Designing a minibinder against the TfoX N-terminal domain-containing protein from Hyphomicrobiales

This site sets a mixed chemical problem: greasy side chains (M21, F22, I64, M66) lie on the target's strands and loops among basic ones (R17, H19, K45, R65, R67, R71). A binder has to cover the first group without leaving the second unpaired. The target is the TfoX N-terminal domain-containing protein from Hyphomicrobiales, and the binder is a small helical protein of 87 residues. Every structure and every binding result described here was computed; none was measured in a laboratory.

Target sequence: MDARQLEAFFAPVLPVRTHRMFGGIGIYDGDAMFALSIGDRVYLKTDDITRPLHAEAGGEPFRIRMRGVLRETSYWSFPDGALTDAGAFAGWIALAREASGRAAARKLRPRASPSPAHPR

Starting binder: SDAWERIFSRIIRLLDEGAWAIYGSKEARDESIRELRELKEELERLLRELEERGEDEEEIEDLRFFIRMLESFIAELERVNREEERQ

Backbone model:
């Protein structure tokens, strides 16, 4: 899917913004990336809270091959049937937005290094 | 563990950090661009070594793919910088 198709795909739930990313298209809720489109599949951001829900529902991680070894990413597919059930579709997107929001909150935490006290 | 495992971890971390930098500060984007360029140069050195040996064609294709991904993402971050300057 291209950017316009992705905007239409998510439109029933929310307006999105897109940027080229990681061999595909990153999909944003405001400033927070919550989904990744690669090839003809859309993958949703997960974390330690939501990944088990995807796995139990039959979702699959986007994997990257390097030197014959497949490595899982934190982006997981919609489970089967979620694309044809509006409630399920919206629900999985909400979980992705929550995982993305937790990651954004962690990004805003100060680093351990103290700031130098010097005026400009 | 495997040197390739460490390279994979760096690729994923840098792409994730760059994804958040798109709407972050210019300073964060510039730092991400710098780190992505450094990693790209490291991968280019590895690619040249493998090409000289004439073996490991799957690994060569994987490195070329990752180098193109890094280039594409660097270009996107640079484009965002240019758009912010116009605003």
């Amino acid at each position: 899917m291209d950017a316009r198709q992705l905007e239409a795909f998510f439109a029933p739930v929310l307006p999105v913004r897109t940027h080229r990313m990681f061999g595909g298209i990153g999909i944003y809720d405001g400033d927070a990336m919550f989904a990744l489109s690669i090839g003809d599949r859309v993958y949703l951001k997960t974390d330690d809270i939501t990944r088990p829900l995807h796995a139990e529902a039959g979702g699959e991680p986007f994997r990257i091959r390097m030197r014959g070894v497949l490595r899982e990413t934190s982006y997981w597919s919609f489970p089967d049937g979620a694309l044809t059930d509006a409630g399920a579709f919206a629900g999985w997107i909400a979980l992705a937005r929550e995982a993305s929001g937790r990651a954004a909150a962690r990004k805003l935490r100060p680093r351990a290094s103290p700031s130098p006290a010097h005026p400009r | 563990s495997d040197a390739w495992e460490r390279i994979f971890s760096r690729i994923i971390r840098l792409l994730d950090e760059g994804a958040w930098a798109i709407y972050g500060s210019k300073e964060a984007r510039d730092e991400s661009i710098r780190e992505l360029r450094e990693l790209k140069e490291e991968l280019e050195r590895l690619l040249r070594e493998l090409e000289e040996r004439g073996e490991d064609e799957e690994e060569i294709e994987d490195l070329r793919f990752f180098i193109r991904m890094l280039e594409s993402f660097i270009a996107e971050l640079e484009r965002v910088n240019r758009e912010e300057e116009r605003q």

In the starting model, binder helix 1 supplied W4, I7, F8, L15, A19, W20, I22 and Y23, which packed against the target, while E5 formed a salt bridge with target R71. Helix 3 added acids, E58, E59, D62 and E76, facing target R65, R67 and H19, along with F66, M69 and F73 for nonpolar packing. This was the first working design.

The first variant, S9E + E59L, is predicted to be damaging. Binder residue 9, on helix 1, had no steady target contact before or after. On helix 3, E59 had packed on target R67 and formed a salt bridge with it; L59 kept only the packing. The pose also shifted, and Y23 lost its hydrogen bond to target R17. A likely reason is that leucine has no charge to pair with arginine. The working design stayed as it was.

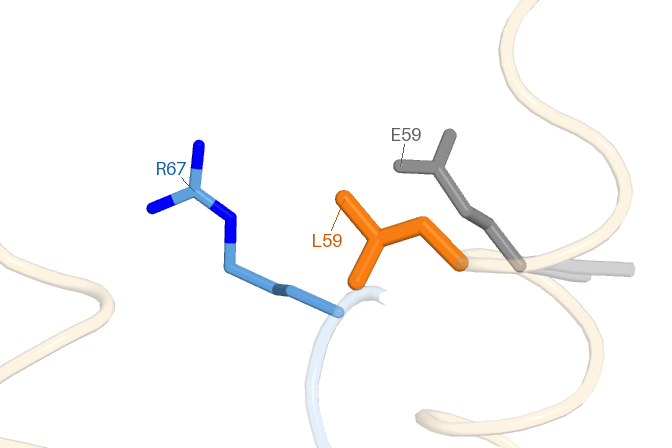
Close-up of E59L with target R67; the old side chain is gray, the new one orange and the target's residues blue. Each close-up shows one of several predicted models, with close polar atoms joined by dashes; a bond that most other predictions lack is treated as absent in the text.

A21Y + M69I, made from the same starting binder, is predicted to diminish binding. On helix 1, A21 had touched nothing steadily, whereas Y21 packed on target K107. On helix 3, residue 69 packed on target F22 as either methionine or isoleucine. Meanwhile binder W20 lost its packing on target A32 and A103, and Y23 again lost R17. The much larger side chain at 21 may have disturbed its neighbor W20. The working design was kept.

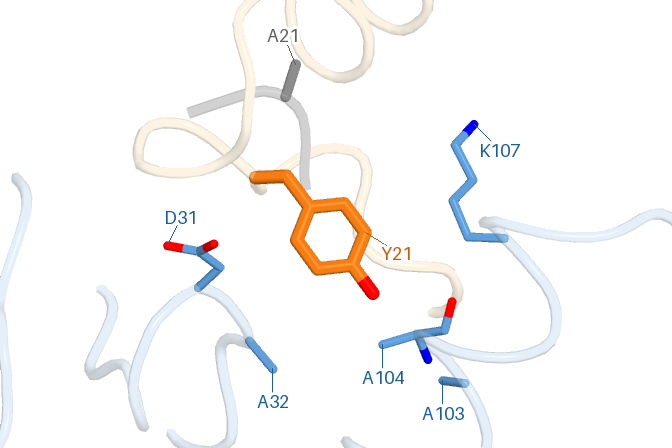
Close-up of A21Y with target D31, A32, A103, A104 and K107.

The next variant, I12L + A19P, is predicted to be tolerated, with binding about unchanged. Both positions are on helix 1. I12 had made only slight contact with target I64 and T73, and L12 packed on I64. A19 had packed on target M21 with a backbone hydrogen bond to Y28; P19 kept both and added F22 and M33. Binder D16 gained a salt bridge with target K45, but W20 lost its packing on A32, A103 and A104. These gains and losses probably offset each other. With no improvement, the working design did not change.

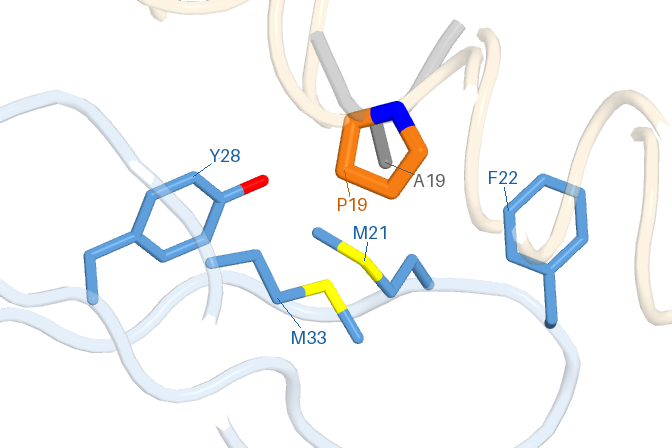
Close-up of A19P with target M21, F22, Y28 and M33.

W20H + E76W is predicted to be damaging. On helix 1, W20 had packed on target A32, A103, A104 and K107, while H20 packed on M33 and S100 instead. On helix 3, E76 had both packed on target H19 and hydrogen-bonded to it; W76 only packed. Each replacement gave something up, and the smaller, more polar ring at 20 probably suits a nonpolar patch less well. Which one mattered more cannot be told, and the working design stood.

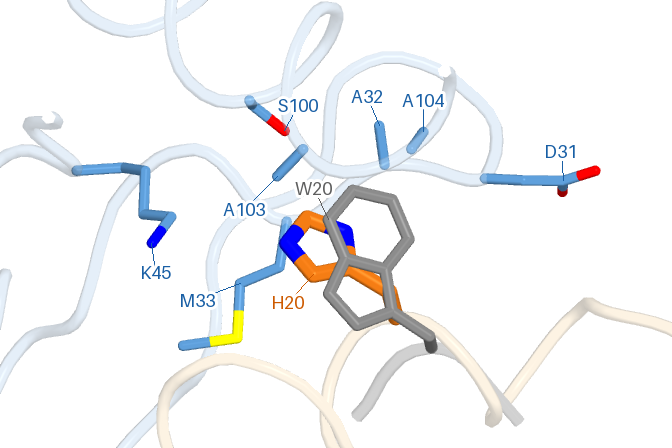
Close-up of W20H with target D31, A32, M33, K45, S100, A103 and A104.

F66M + E76M, both on helix 3, is predicted to be severely damaging. F66 had packed on target I64 and M66, and E76 had held H19 by packing and a hydrogen bond. The model of the variant was too uncertain to show what replaced those contacts. Methionine offers neither an aromatic ring at 66 nor an acid at 76, which may be the cause, though the two losses cannot be separated. The working design was retained.

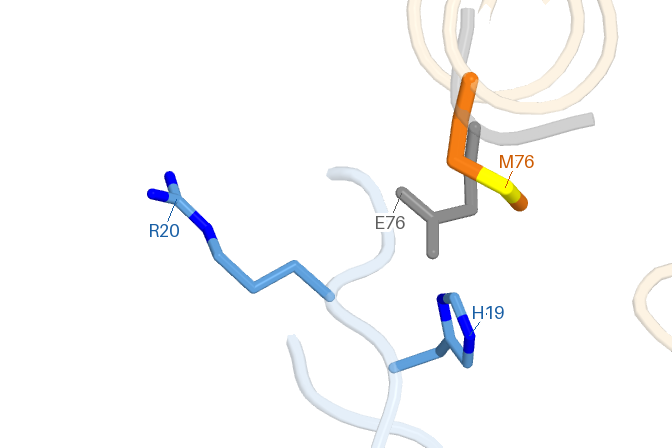
Close-up of E76M with target H19 and R20.

For I22L + F73S, the prediction is essentially no change in binding. On helix 1, residue 22 packed on target H19 as isoleucine and as leucine. On helix 3, F73 had packed on target M21, while the side chain of S73 hydrogen-bonded to the backbone of F22. Elsewhere, binder I12 gained packing on I64, but the A19 backbone lost its hydrogen bond to Y28. The new polar contact at 73 may have made up for the lost ring. The working design was not replaced.

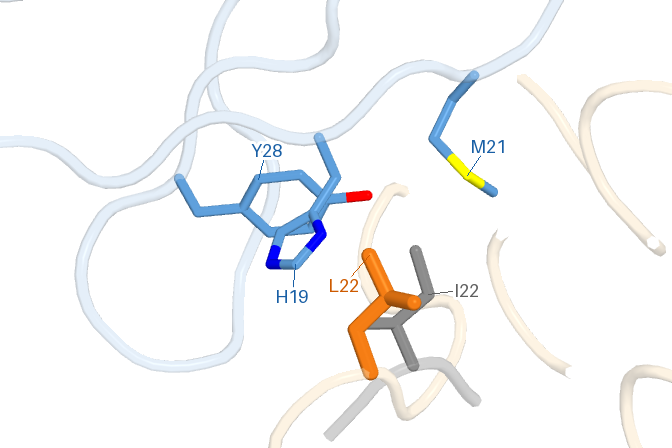
Close-up of I22L with target H19, M21 and Y28.

A19I + I22L is predicted to diminish binding greatly. A19 had sat against target M21, its backbone bonded to Y28, and I22 had packed on H19. No reliable pose emerged, so the new contacts are unknown. Since I22L had just been tolerated alongside F73S, suspicion falls on A19I, whose larger side chain may not fit so close to the target. That is not proof, because A19I was not modelled alone. The working design remained.

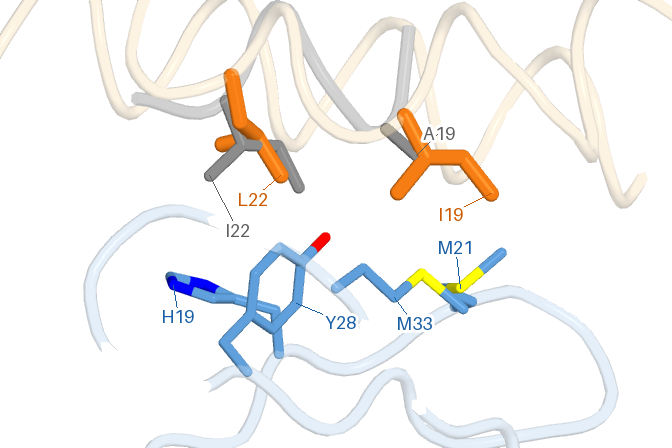
Close-up of A19I and I22L with target H19, M21, Y28 and M33.

D62H + E76P, again on helix 3, is predicted to be strongly damaging. The side chain of D62 had hydrogen-bonded to the backbone of target R67, and E76 had bonded to and packed on H19. Here too the model settled on no trustworthy pose. Both replacements remove an acid from a basic stretch of the target, a plausible cause, but their shares are unknown. The working design carried on unchanged.

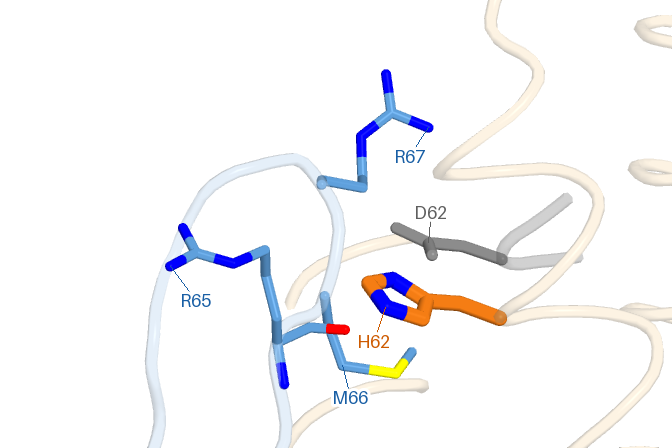
Close-up of D62H with target R65, M66 and R67.

L15I + A28E is predicted to boost binding by a large margin, and it became the new working design. On helix 1, L15 had packed on target F22 alone; I15 reached F22, I64, T73 and Y75. Residue 28, on helix 2, touched nothing steadily in either form. Binder F8 gained packing on R67, I12 on I64, and the D16 backbone a hydrogen bond to K45, while W4 lost M66 and W20 lost A32 and A103. The broader nonpolar packing at 15 is the likeliest reason, although A28E came with it.

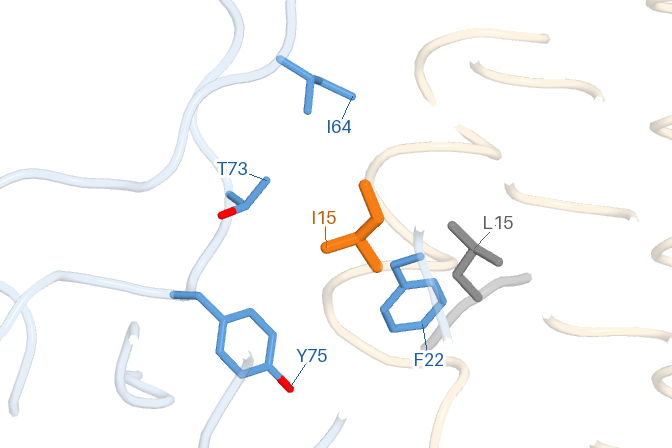
Close-up of L15I with target F22, I64, T73 and Y75, the old binder laid onto the new pose.

Built on that design, F8M + R10T is predicted to be damaging. On helix 1, F8 had packed on target M66 and R67, and M8 packed on M66 and R71. Residue 10 had no steady contact either way. W20 even gained packing on A104, and the D62 side chain a hydrogen bond to the backbone of R67. The contacts therefore do not explain the loss. The working design was left alone.

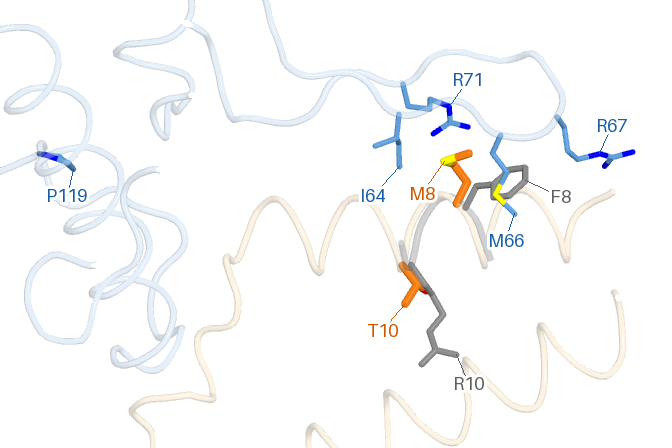
Close-up of F8M and R10T with target I64, M66, R67, R71 and P119.

F8R + E58R is predicted to be advantageous, and it was carried forward as the working design. On helix 1, the side chain of R8 hydrogen-bonded to the backbone of target M66 and packed on M66 and V69, though it lay near the like charge of R71. On helix 3, E58 had formed a salt bridge with target R65; R58 still packed there, but with like charges close together. W4 and I7 gained packing on M66, and I11 on I64. Arginine at 8 can both pack and hydrogen-bond through its side chain, which phenylalanine cannot, and this may outweigh the charge costs. The pair was not split.

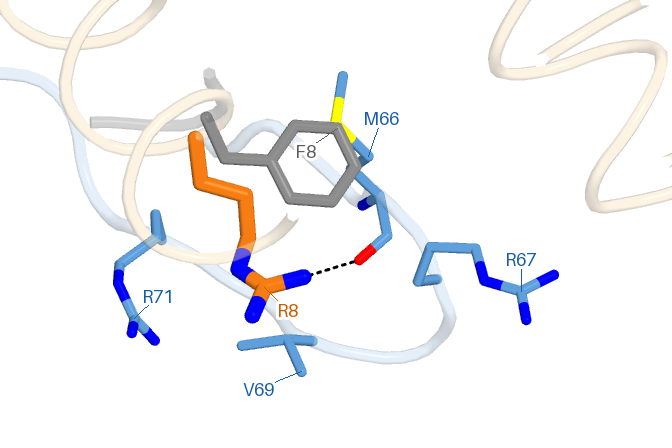
Close-up of F8R with target M66, R67, V69 and R71.

I12L + D16N, both on helix 1, is predicted to be severely damaging. By this stage I12 packed on target I64, R71 and T73. D16 packed on T73 and S74, its side chain hydrogen-bonded to S74, including the backbone there, and its own backbone bonded to K45. The variant gave no dependable pose. Asparagine lacks the negative charge that suits a site near K45, and I12L had been tolerated earlier beside A19P, so D16N is the likelier culprit, though not a proven one. The working design was kept.

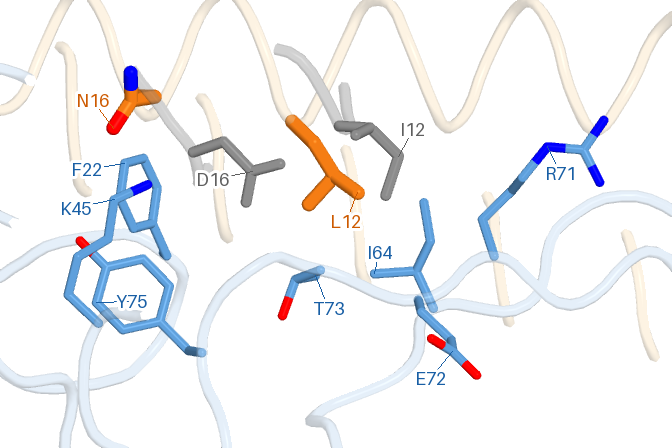
Close-up of D16N and I12L with target F22, K45, I64, R71, E72, T73 and Y75, the variant laid onto the earlier design's pose.

I22M + Y23M is predicted to diminish binding sharply. On helix 1, I22 had packed on target H19 and Y28, while M22 held nothing steadily. Y23 had hydrogen-bonded to R17 and H19 and packed on both, as well as on Y28 and D31; M23 packed only on H19. Binder E55 also lost its salt bridge with R67. Methionine has neither the ring nor the hydroxyl of tyrosine, which probably accounts for much of this. The working design held.

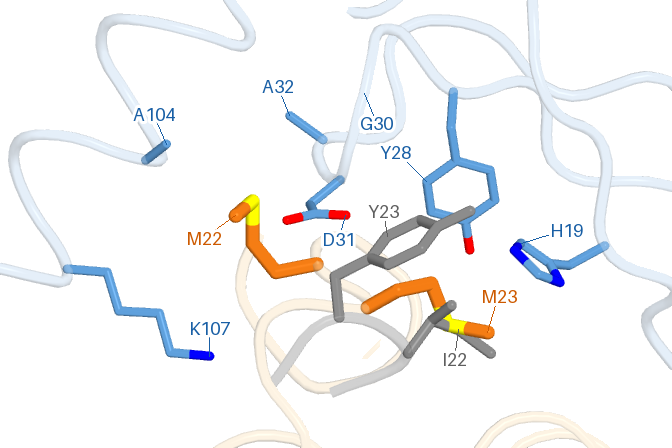
Close-up of Y23M and I22M with target H19, Y28, G30, D31, A32, A104 and K107.

S9E + L14I is predicted to be advantageous and became the working design. Both residues are on helix 1. Position 9 touched the target steadily in neither form, and residue 14 packed on target F22 as leucine and as isoleucine. The contacts do not account for the gain. S9E had also been part of the damaging variant with E59L, so its effect is not harmful in every setting.

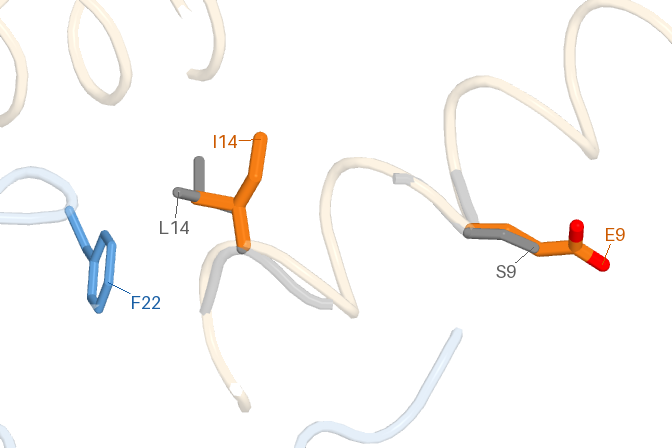
Close-up of L14I and S9E with target F22.

I11L + F66Y is predicted to leave binding about where it was. On helix 1, residue 11 packed on target I64 in both forms. On helix 3, Y66 kept the packing of F66 on I64, R65 and M66, and its side chain added a hydrogen bond to the backbone of R65. However, binder E5 lost its salt bridge with R71, which may have cancelled that gain. The working design was not updated.

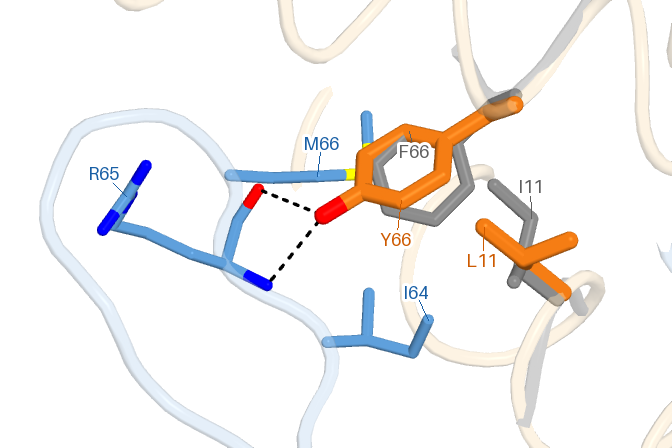
Close-up of F66Y and I11L with target I64, R65 and M66.

I12L + D16N was then modelled again, now on the design carrying S9E and L14I, and is again predicted to be severely damaging. Before, I12 packed on I64, R71 and T73, and D16 bonded to K45 and S74. Afterwards neither position held a steady contact, the pose shifted, and the E59 side chain lost its hydrogen bond to the backbone of R67. Loss of the acid near K45 remains the likeliest reason. The working design stayed in place.

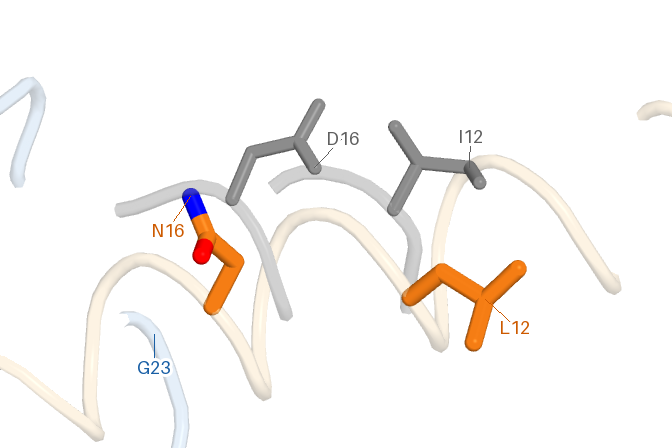
Close-up of D16N and I12L with target G23, the old binder laid onto the new pose.

The best design overall was therefore the one that gained S9E + L14I. It differs from the start by F8R, S9E, L14I, L15I, A28E and E58R, and is predicted to bind far better than the starting binder.

Final binder: SDAWERIRERIIRIIDEGAWAIYGSKEERDESIRELRELKEELERLLRELEERGEDEREIEDLRFFIRMLESFIAELERVNREEERQ

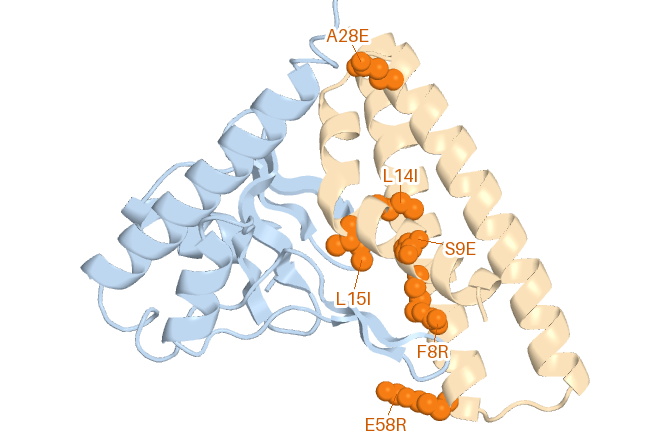
The whole final complex, with the target pale blue, the binder pale orange and the side chains that differ from the start shown as orange spheres.

What this target wants, as far as the predictions favor anything, is a greasy helix 1 flanked by well-placed acids. They favor isoleucine at 15, against target F22, T73 and Y75, and isoleucine or leucine at 11 and 14. Position 19 seems to need a small residue: alanine served, proline was tolerated, and isoleucine is suspect. Tyrosine at 23 and aspartate at 16 look like the key polar anchors, for R17 and H19 and for K45 and S74 respectively. At 8, arginine did better than phenylalanine or methionine, though always with a second replacement alongside.

On helix 3, the predictions favor acids at 59, 62 and 76, facing R67, R65 and H19. All three replacements of E76 fared badly, but each had a partner that could share the blame. An aromatic residue suits 66, while 73 accepted phenylalanine or serine. Acid is not needed everywhere, since E58R was part of an improvement. The main things to avoid are stripping acids from the other basic contacts, placing bulk at 19 or 21, and swapping aromatic anchors for methionine.